Edits to a minibinder against an ASCH domain-containing protein

The target is an ASCH domain-containing protein from Micrococcales.

Target sequence: MSPDVAPDAAAPADLTAAARLWRAYLDASGDPDGPWTVDRFAVTAAYATEIAAWVRTRGKRTTCDLVTSYLAGRGHVPEVGDRWVLVDGDGAPVHVLRTTHVRVGVLDDGDEAFALAEGDGSYDAWRAAHLDYLGELCVGRGEVFDPAATPVVLETFEVLASAPEQEPVPGQETGPGRVG

Starting binder sequence: ERRLFRLEIASPRELDIFAGWARRYRREKGRSDEDRRAFEEAVAAARDELEASGGEPVTAEFWL

Computed backbone of the complex, before any changes:
């Protein structure tokens, strides 16, 4: 475990690898080429990696973030039809996604079906986790999170393509004589 | 410093949620009276477009 206690920001996206996954997606699907972006589900490396894995391991198909996250980032809220490459905390591309539904609302506009599709395990777990996470983001941005008034983006997406599963992180190789 | 922000608004309620928050955000940034009036004109324009859309979402841009 790293002794660094400050939030470990996710690594820059590997845009070359992302473009390769995008091309592989187009080749396999026959879908038209067009605009695409790169994004992740969380700001810290560990959380970004964990949540990205939920797309495969927990069937994650929804995500919820502050409107201010989009103000700080790309300057616009996602729109239906947008395609993008999800990256993990190391910046490695993992899925090509398409946004299929978007609402601007407040946290409690996420109903039980939305919450279950986030992957947290239950509505109560989802709500508690998002109160904590969005609250922390607001504090870091000089705002107060109000679950009844602070706007969030409630987004649903589909998976268009997936990268092959990653090899273990460097240093986890177990072959004879490799660790030495 | 102000930033242009774009979003789709699908209902008057969504506009109200966004604009209510945006007013507080902009107040904390100390926007001038003239700038505040321009923001409220943009909100009113988005509301008019939404009413004219017949229930379709509208794309709106706001200086924040």
């Amino acid at each position: 475990m790293s002794p660094d206690v400050a939030p470990d920001a996710a690594a820059p996206a590997d845009l070359t690898a992302a473009a390769r996954l995008w091309r592989a997606y187009l080749d396999a699907s026959g879908d038209p080429d067009g605009p695409w972006t790169v994004d992740r589900f969380a700001v810290t490396a560990a959380y970004a990696t964990e949540i990205a894995a939920w797309v495969r391991t927990r069937g994650k198909r929804t995500t919820c973030d502050l409107v201010t996250s989009y103000l700080a980032g790309r300057g616009h809220v996602p729109e239906v039809g947008d395609r993008w490459v999800l990256v993990d905390g190391d910046g490695a591309p993992v899925h090509v996604l398409r946004t299929t539904h978007v609402r601007v609302g407040v946290l409690d506009d996420g109903d039980e079906a939305f919450a279950l599709a986030e992957g947290d395990g239950s509505y109560d777990a989802w709500r508690a986790a998002h109160l904590d996470y969005l609250g922390e983001l607001c504090v870091g941005r000089g705002e107060v999170f109000d679950p009844a008034a602070t706007p969030v983006v409630l987004e649903t997406f589909e998976v268009l393509a997936s990268a092959p599963e990653q090899e273990p992180v460097p240093g986890q190789e177990t072959g004879p004589g490799r660790v030495g | 410093e102000r930033r242009l922000f774009r979003l789709e608004i699908a209902s008057p309620r969504e506009l109200d949620i966004f604009a209510g928050w945006a007013r507080r955000y902009r107040r904390e940034k100390g926007r001038s009276d003239e700038d505040r009036r321009a923001f409220e004109e943009a909100v009113a324009a988005a509301r008019d477009e939404l009413e004219a859309s017949g229930g379709e979402p509208v794309t709106a841009e706001f200086w924040l």

Every structure described here, and every gain, loss or lack of change in binding, is computed rather than measured.

1. The first candidate applies D48A to the starting design, which serves as the initial template. D48 lies in the binder's second helix and has no lasting contact with the target. With this edit, the binder is expected to bind about as tightly as before. A48 also stays clear of the target, which probably explains why removing the charge matters little. The template is unchanged.

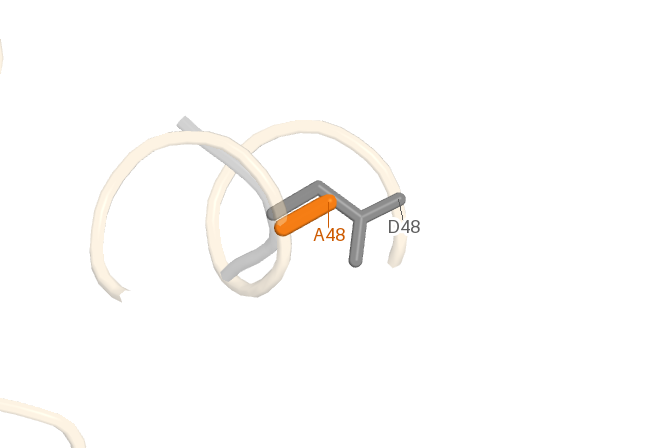
D48A, with no target residue near enough to draw; close-ups show the old side chain in gray, the new one in orange and target residues in blue. In every panel, a dashed line is a polar contact in that particular model; only those that persist from model to model count as bonds in the text.

2. R3Q/E8K alters a loop and the first strand of the binder. R3 hydrogen-bonds to the backbone of target L71, A72 and G73 and rests against L71, while E8 lies against the like-charged target E79. Relative to the template, predicted binding deteriorates. Q3 keeps only the interactions with L71, and K8 finds no steady partner despite having the opposite charge to E79. The shorter glutamine may anchor the target backbone less well, but the effects of the two edits cannot be separated. Neither is kept.

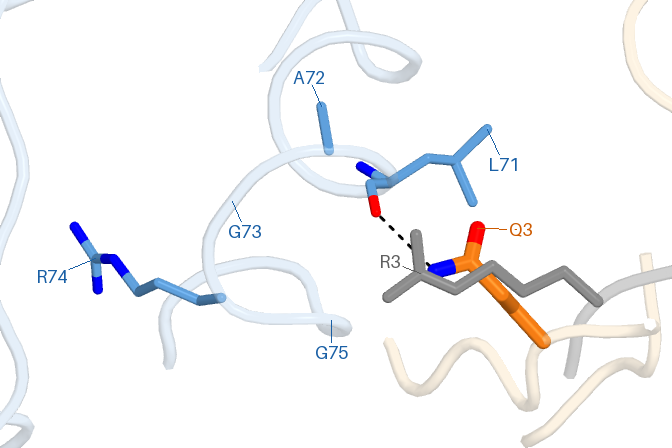
R3Q beside target L71, A72, G73, R74 and G75.

3. L4F/A10P replaces first-strand L4, which only grazes target G75, and loop residue A10, which has no stable contact. When these edits are applied, binding to the target should strengthen. F4 lies against target E79, P10 meets target R103, and the binder shifts position. Binder E8 gains a hydrogen bond to target H101, and binder R6 now leans on E79. Binder R3 trades its bonds to the backbone of target L71 and G73 for the backbone of Y70, and binder F5 leaves G75. A larger side chain and a stiffer loop may favor this placement, although neither edit can be credited alone. This candidate becomes the template.

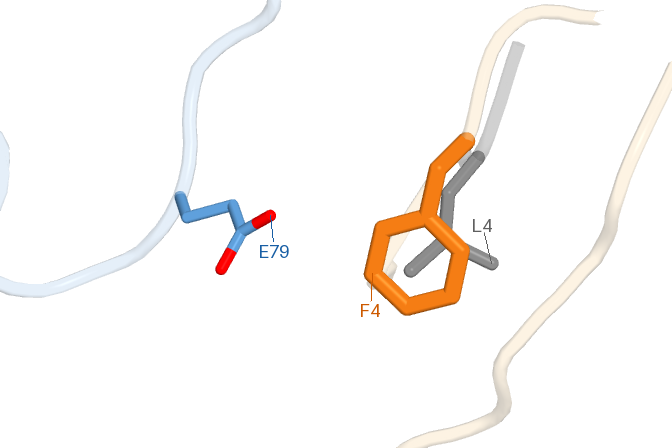
L4F beside target E79, with the old binder superposed on the new pose.

4. L7I/P10A changes first-strand L7, which touches target V104 and V153, and removes the proline lying against target R103. The predicted call is that binding is sharply down. I7 contacts target V77 and V104, while A10 loses R103. The binder shifts again, reversing the contact changes at its R3, F5, R6 and E8 seen in candidate 3. Since F4 is still present, it appears insufficient to hold the newer placement here. The cause could be the lost proline, the beta-branched isoleucine or both, and the edits are dropped.

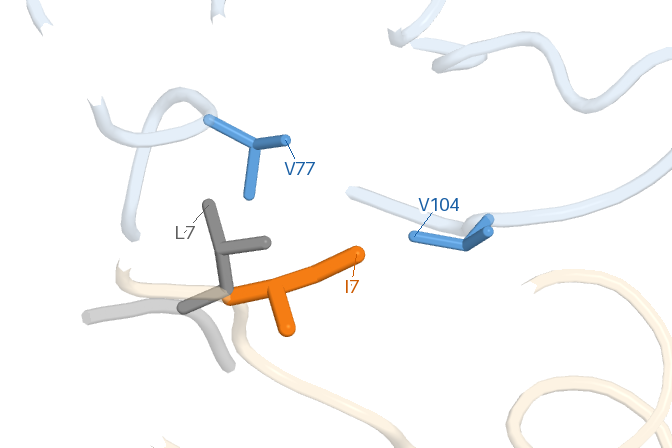
L7I beside target V77 and V104, with the old binder superposed on the new pose.

5. F4D/R13S replaces the ring that touches target E79 and a first-helix arginine that forms a salt bridge with target D109. If these edits were made, binding is predicted to be severely compromised. The candidate cannot be placed reliably on the target, so its contacts are unknown. An aspartate could repel E79, and serine cannot supply the salt bridge; either might contribute. The template stands.

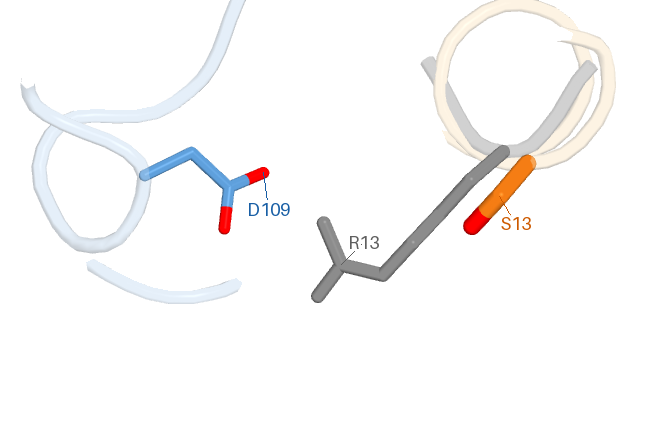
R13S beside target D109, with the candidate laid onto the template's pose.

6. F18W/W21L edits two aromatic residues of the first helix. F18 sits against target V104 and P151, and W21 spans target V67, T68, L71 and P151. With this pair, the binder is expected to bind far less tightly, and no dependable bound arrangement emerges. Tryptophan may crowd position 18, while leucine may be too small to cover the mostly nonpolar patch beneath position 21. Neither edit is carried forward.

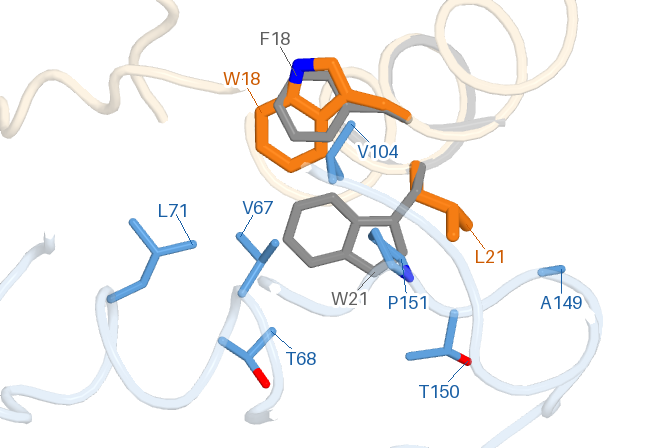
F18W/W21L near target V67, T68, L71, V104 and P151, with the candidate laid onto the template's pose.

7. E8S/L64G shortens a first-strand residue and the binder's last residue. E8 hydrogen-bonds to target H101, lies against H101 and R103, and pairs its backbone with target V102 and V104; L64 touches target L71. Against the template, computed binding deteriorates greatly, and the binder's position becomes uncertain. Serine may be too short to reproduce the side-chain contacts of glutamate, and glycine has no side chain to offer L71. Their shares in the loss are unresolved, and both are discarded.

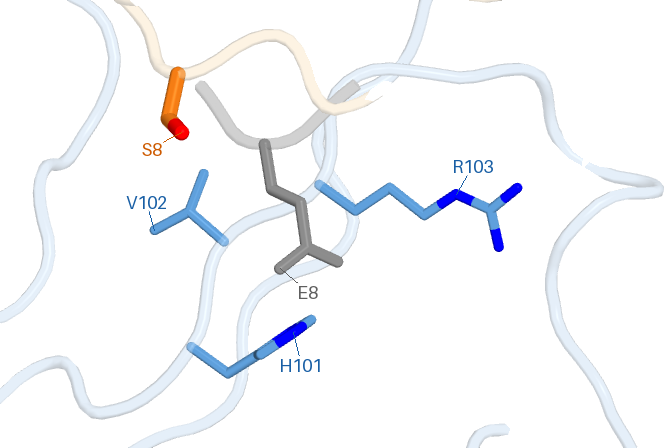
E8S beside target H101, V102 and R103.

8. L7W puts a large aromatic group in place of the strand leucine that contacts target V104 and V153. When it is applied, binding is predicted to weaken drastically. No trustworthy model of the complex results. A plausible reason is that the indole is too bulky to fit beside the paired binder and target strands. The template keeps L7.

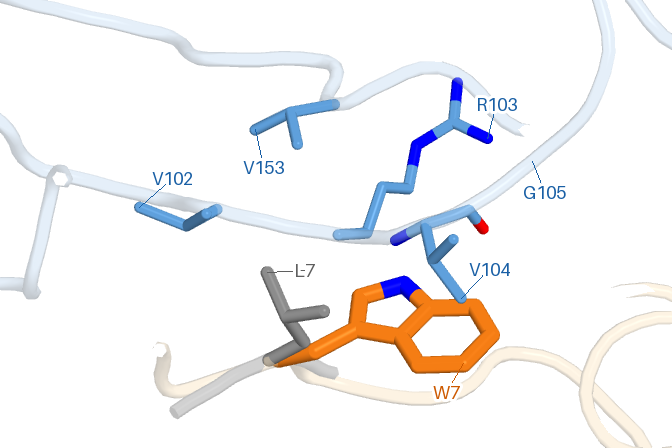
L7W near target V102, R103, V104, G105 and V153, with the candidate laid onto the template's pose.

9. L7F substitutes phenylalanine for the same leucine next to target V104 and V153. Here the computed call is that binding is up. F7 lies along target V102, R103 and V104 and no longer touches V153. Its flat ring probably covers the target strand better than leucine does, without the bulk of tryptophan. The edit joins L4F/A10P in the template.

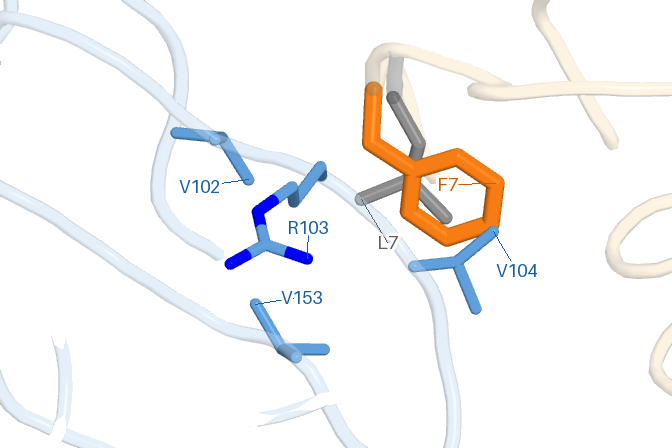
L7F beside target V102, R103, V104 and V153.

10. E14R reverses the charge of a first-helix glutamate that sits close to the similarly negative target D109. If this edit were made, modelled binding would probably be compromised. R14 forms a salt bridge with D109 and touches target V106, but also approaches the positive target R103. The binder moves: its E8 gains a salt bridge with R103, its F7 loses target V102 and R103, and its R6 loses target E79. Accommodating the long arginine may cost more than the charge pairing returns, though the contacts do not establish a cause. The template retains E14.

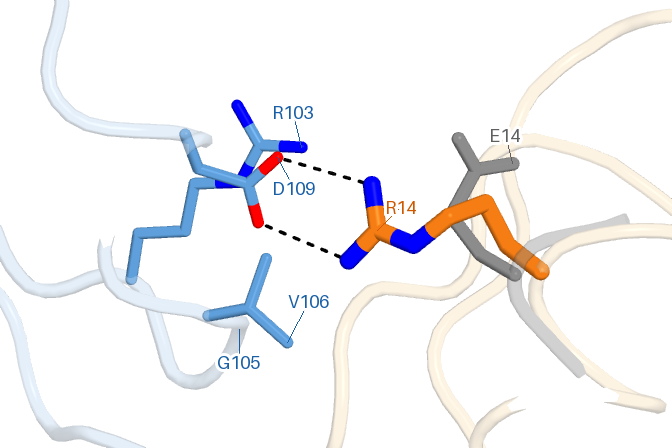
E14R near target R103, G105, V106 and D109, with the old binder superposed on the new pose.

11. Y25W enlarges a first-helix aromatic residue that rests on target L71. With this edit, the binder is expected to bind roughly as tightly as the template. W25 touches the same leucine and gains no other partner, suggesting that tyrosine already covers the available surface. The edit is not adopted.

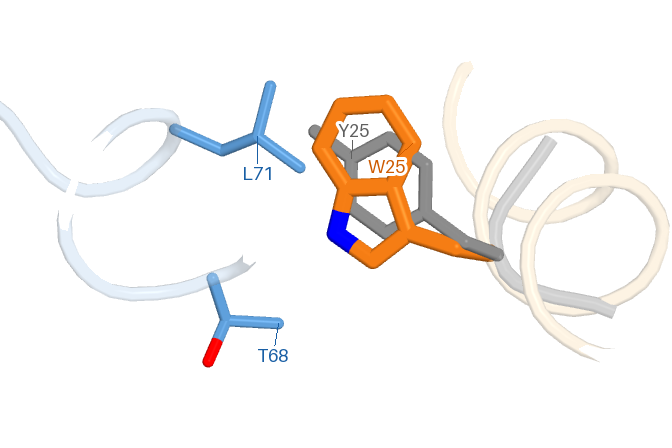
Y25W beside target T68 and L71.

12. R24K exchanges one positive side chain for another at a first-helix position with no persistent target contact. Relative to the template, predicted binding is essentially unchanged. K24 likewise engages nothing on the target, so the swap probably leaves the interface undisturbed. R24 stays in the template.

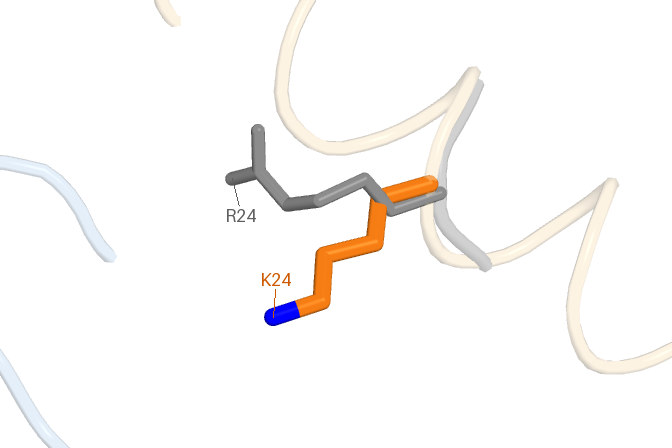
R24K, with no target residue near enough to draw.

13. E14R/W21T combines the charge reversal near target D109 with replacement of the tryptophan covering target V67, T68, L71 and P151. When both are applied, binding is expected to weaken greatly, and the candidate has no well-defined position on the target. E14R alone gives a smaller predicted loss, so W21T probably adds to it, perhaps because threonine leaves the nonpolar patch uncovered. Both edits are set aside.

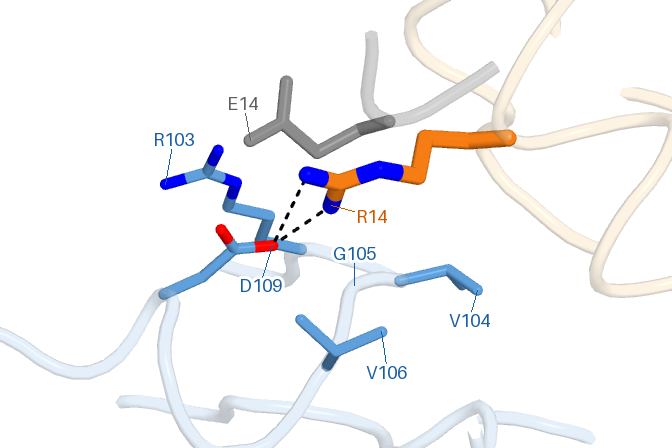
E14R near target R103, V104, G105, V106 and D109.

14. E8N changes only the strand glutamate that contacts target H101 and R103 and pairs with the backbone of V102 and V104. The prediction is that binding is steeply down, with no reliable placement from which to read new contacts. Asparagine, like the serine in candidate 7, is shorter than glutamate and uncharged. Reach, negative charge or both therefore seem to matter beside H101 and R103. The template keeps E8.

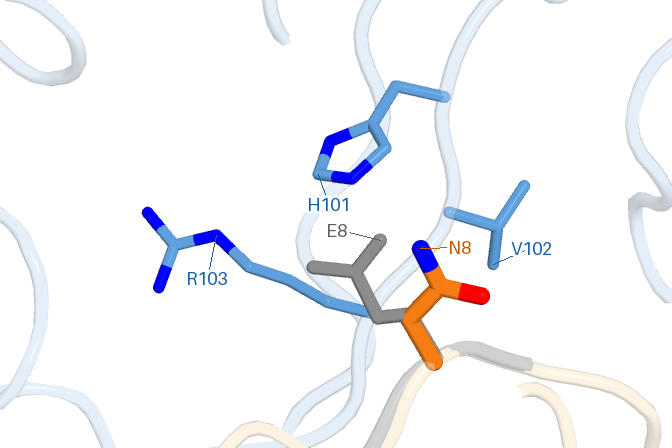
E8N beside target H101, V102 and R103, with the candidate laid onto the template's pose.

15. E14R/R24K pairs two first-helix edits, one at the glutamate near target D109 and one at an arginine with no steady target partner. If they were made, binding would be expected to suffer. R14 lies against D109 and forms a salt bridge with it, while K24 remains unengaged. The single edits in candidates 10 and 12 point to E14R as the cause. However, the close approach to target R103 and the shift seen in candidate 10 do not recur, so the contacts leave the loss unexplained. The template is unchanged.

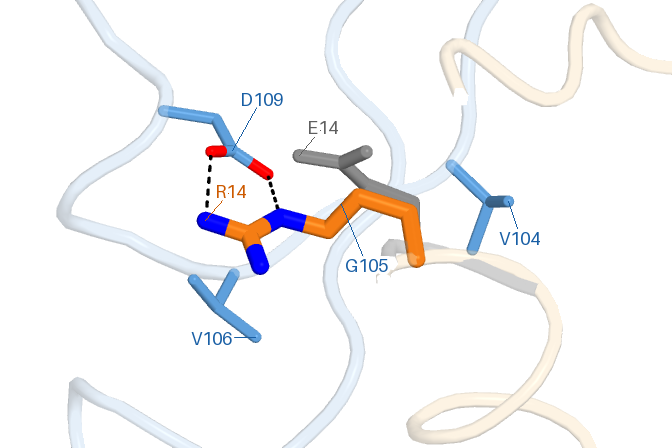
E14R near target V104, G105, V106 and D109.

The best design overall is candidate 9, which carries L4F/L7F/A10P. It is predicted to bind far better than the starting design, and its interface is modelled with confidence.

Final binder sequence: ERRFFRFEIPSPRELDIFAGWARRYRREKGRSDEDRRAFEEAVAAARDELEASGGEPVTAEFWL

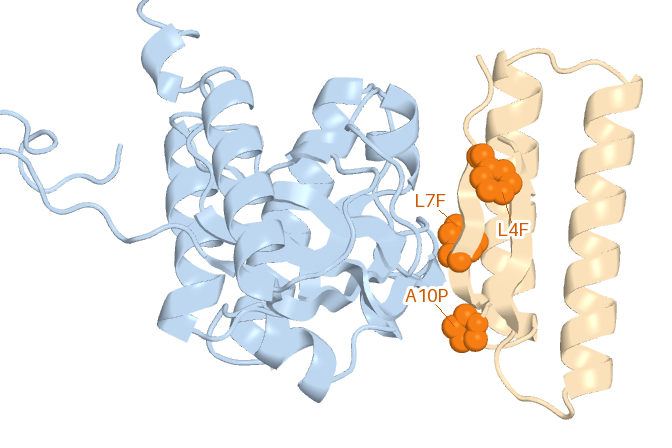
The final complex, with the target in pale blue, the binder in pale orange and the side chains changed by L4F/L7F/A10P as orange spheres.

The predictions favor a binder whose first strand pairs with the target strand from H101 to V104. Binder position 8 prefers glutamate, which reaches target H101 and R103 while its backbone bonds to V102 and V104. Position 7 does best with phenylalanine among the residues tried. P10, against target R103, is favored together with F4, although their separate contributions are unknown and F4 is not among the final contacts.

The models also favor broad hydrophobic cover. Binder F5, W21, Y25 and L64 gather around L71 on the target helix, F18 meets target V104 and P151, and I17 meets target V106 and A149. Binder arginines complete the interface: R3 bonds to the backbone of target Y70 and G75, R6 lies against target E79, and R13 pairs with target D109. Binder positions 3, 13, 18, 21 and 64 are edited only in combinations, and 5, 6 and 17 not at all, so their individual requirements are less certain.

The predictions argue against tryptophan at binder position 7, short neutral residues at 8, arginine at 14 despite its salt bridge, and probably smaller side chains at 21. R24K, Y25W and D48A appear tolerated but offer no predicted gain.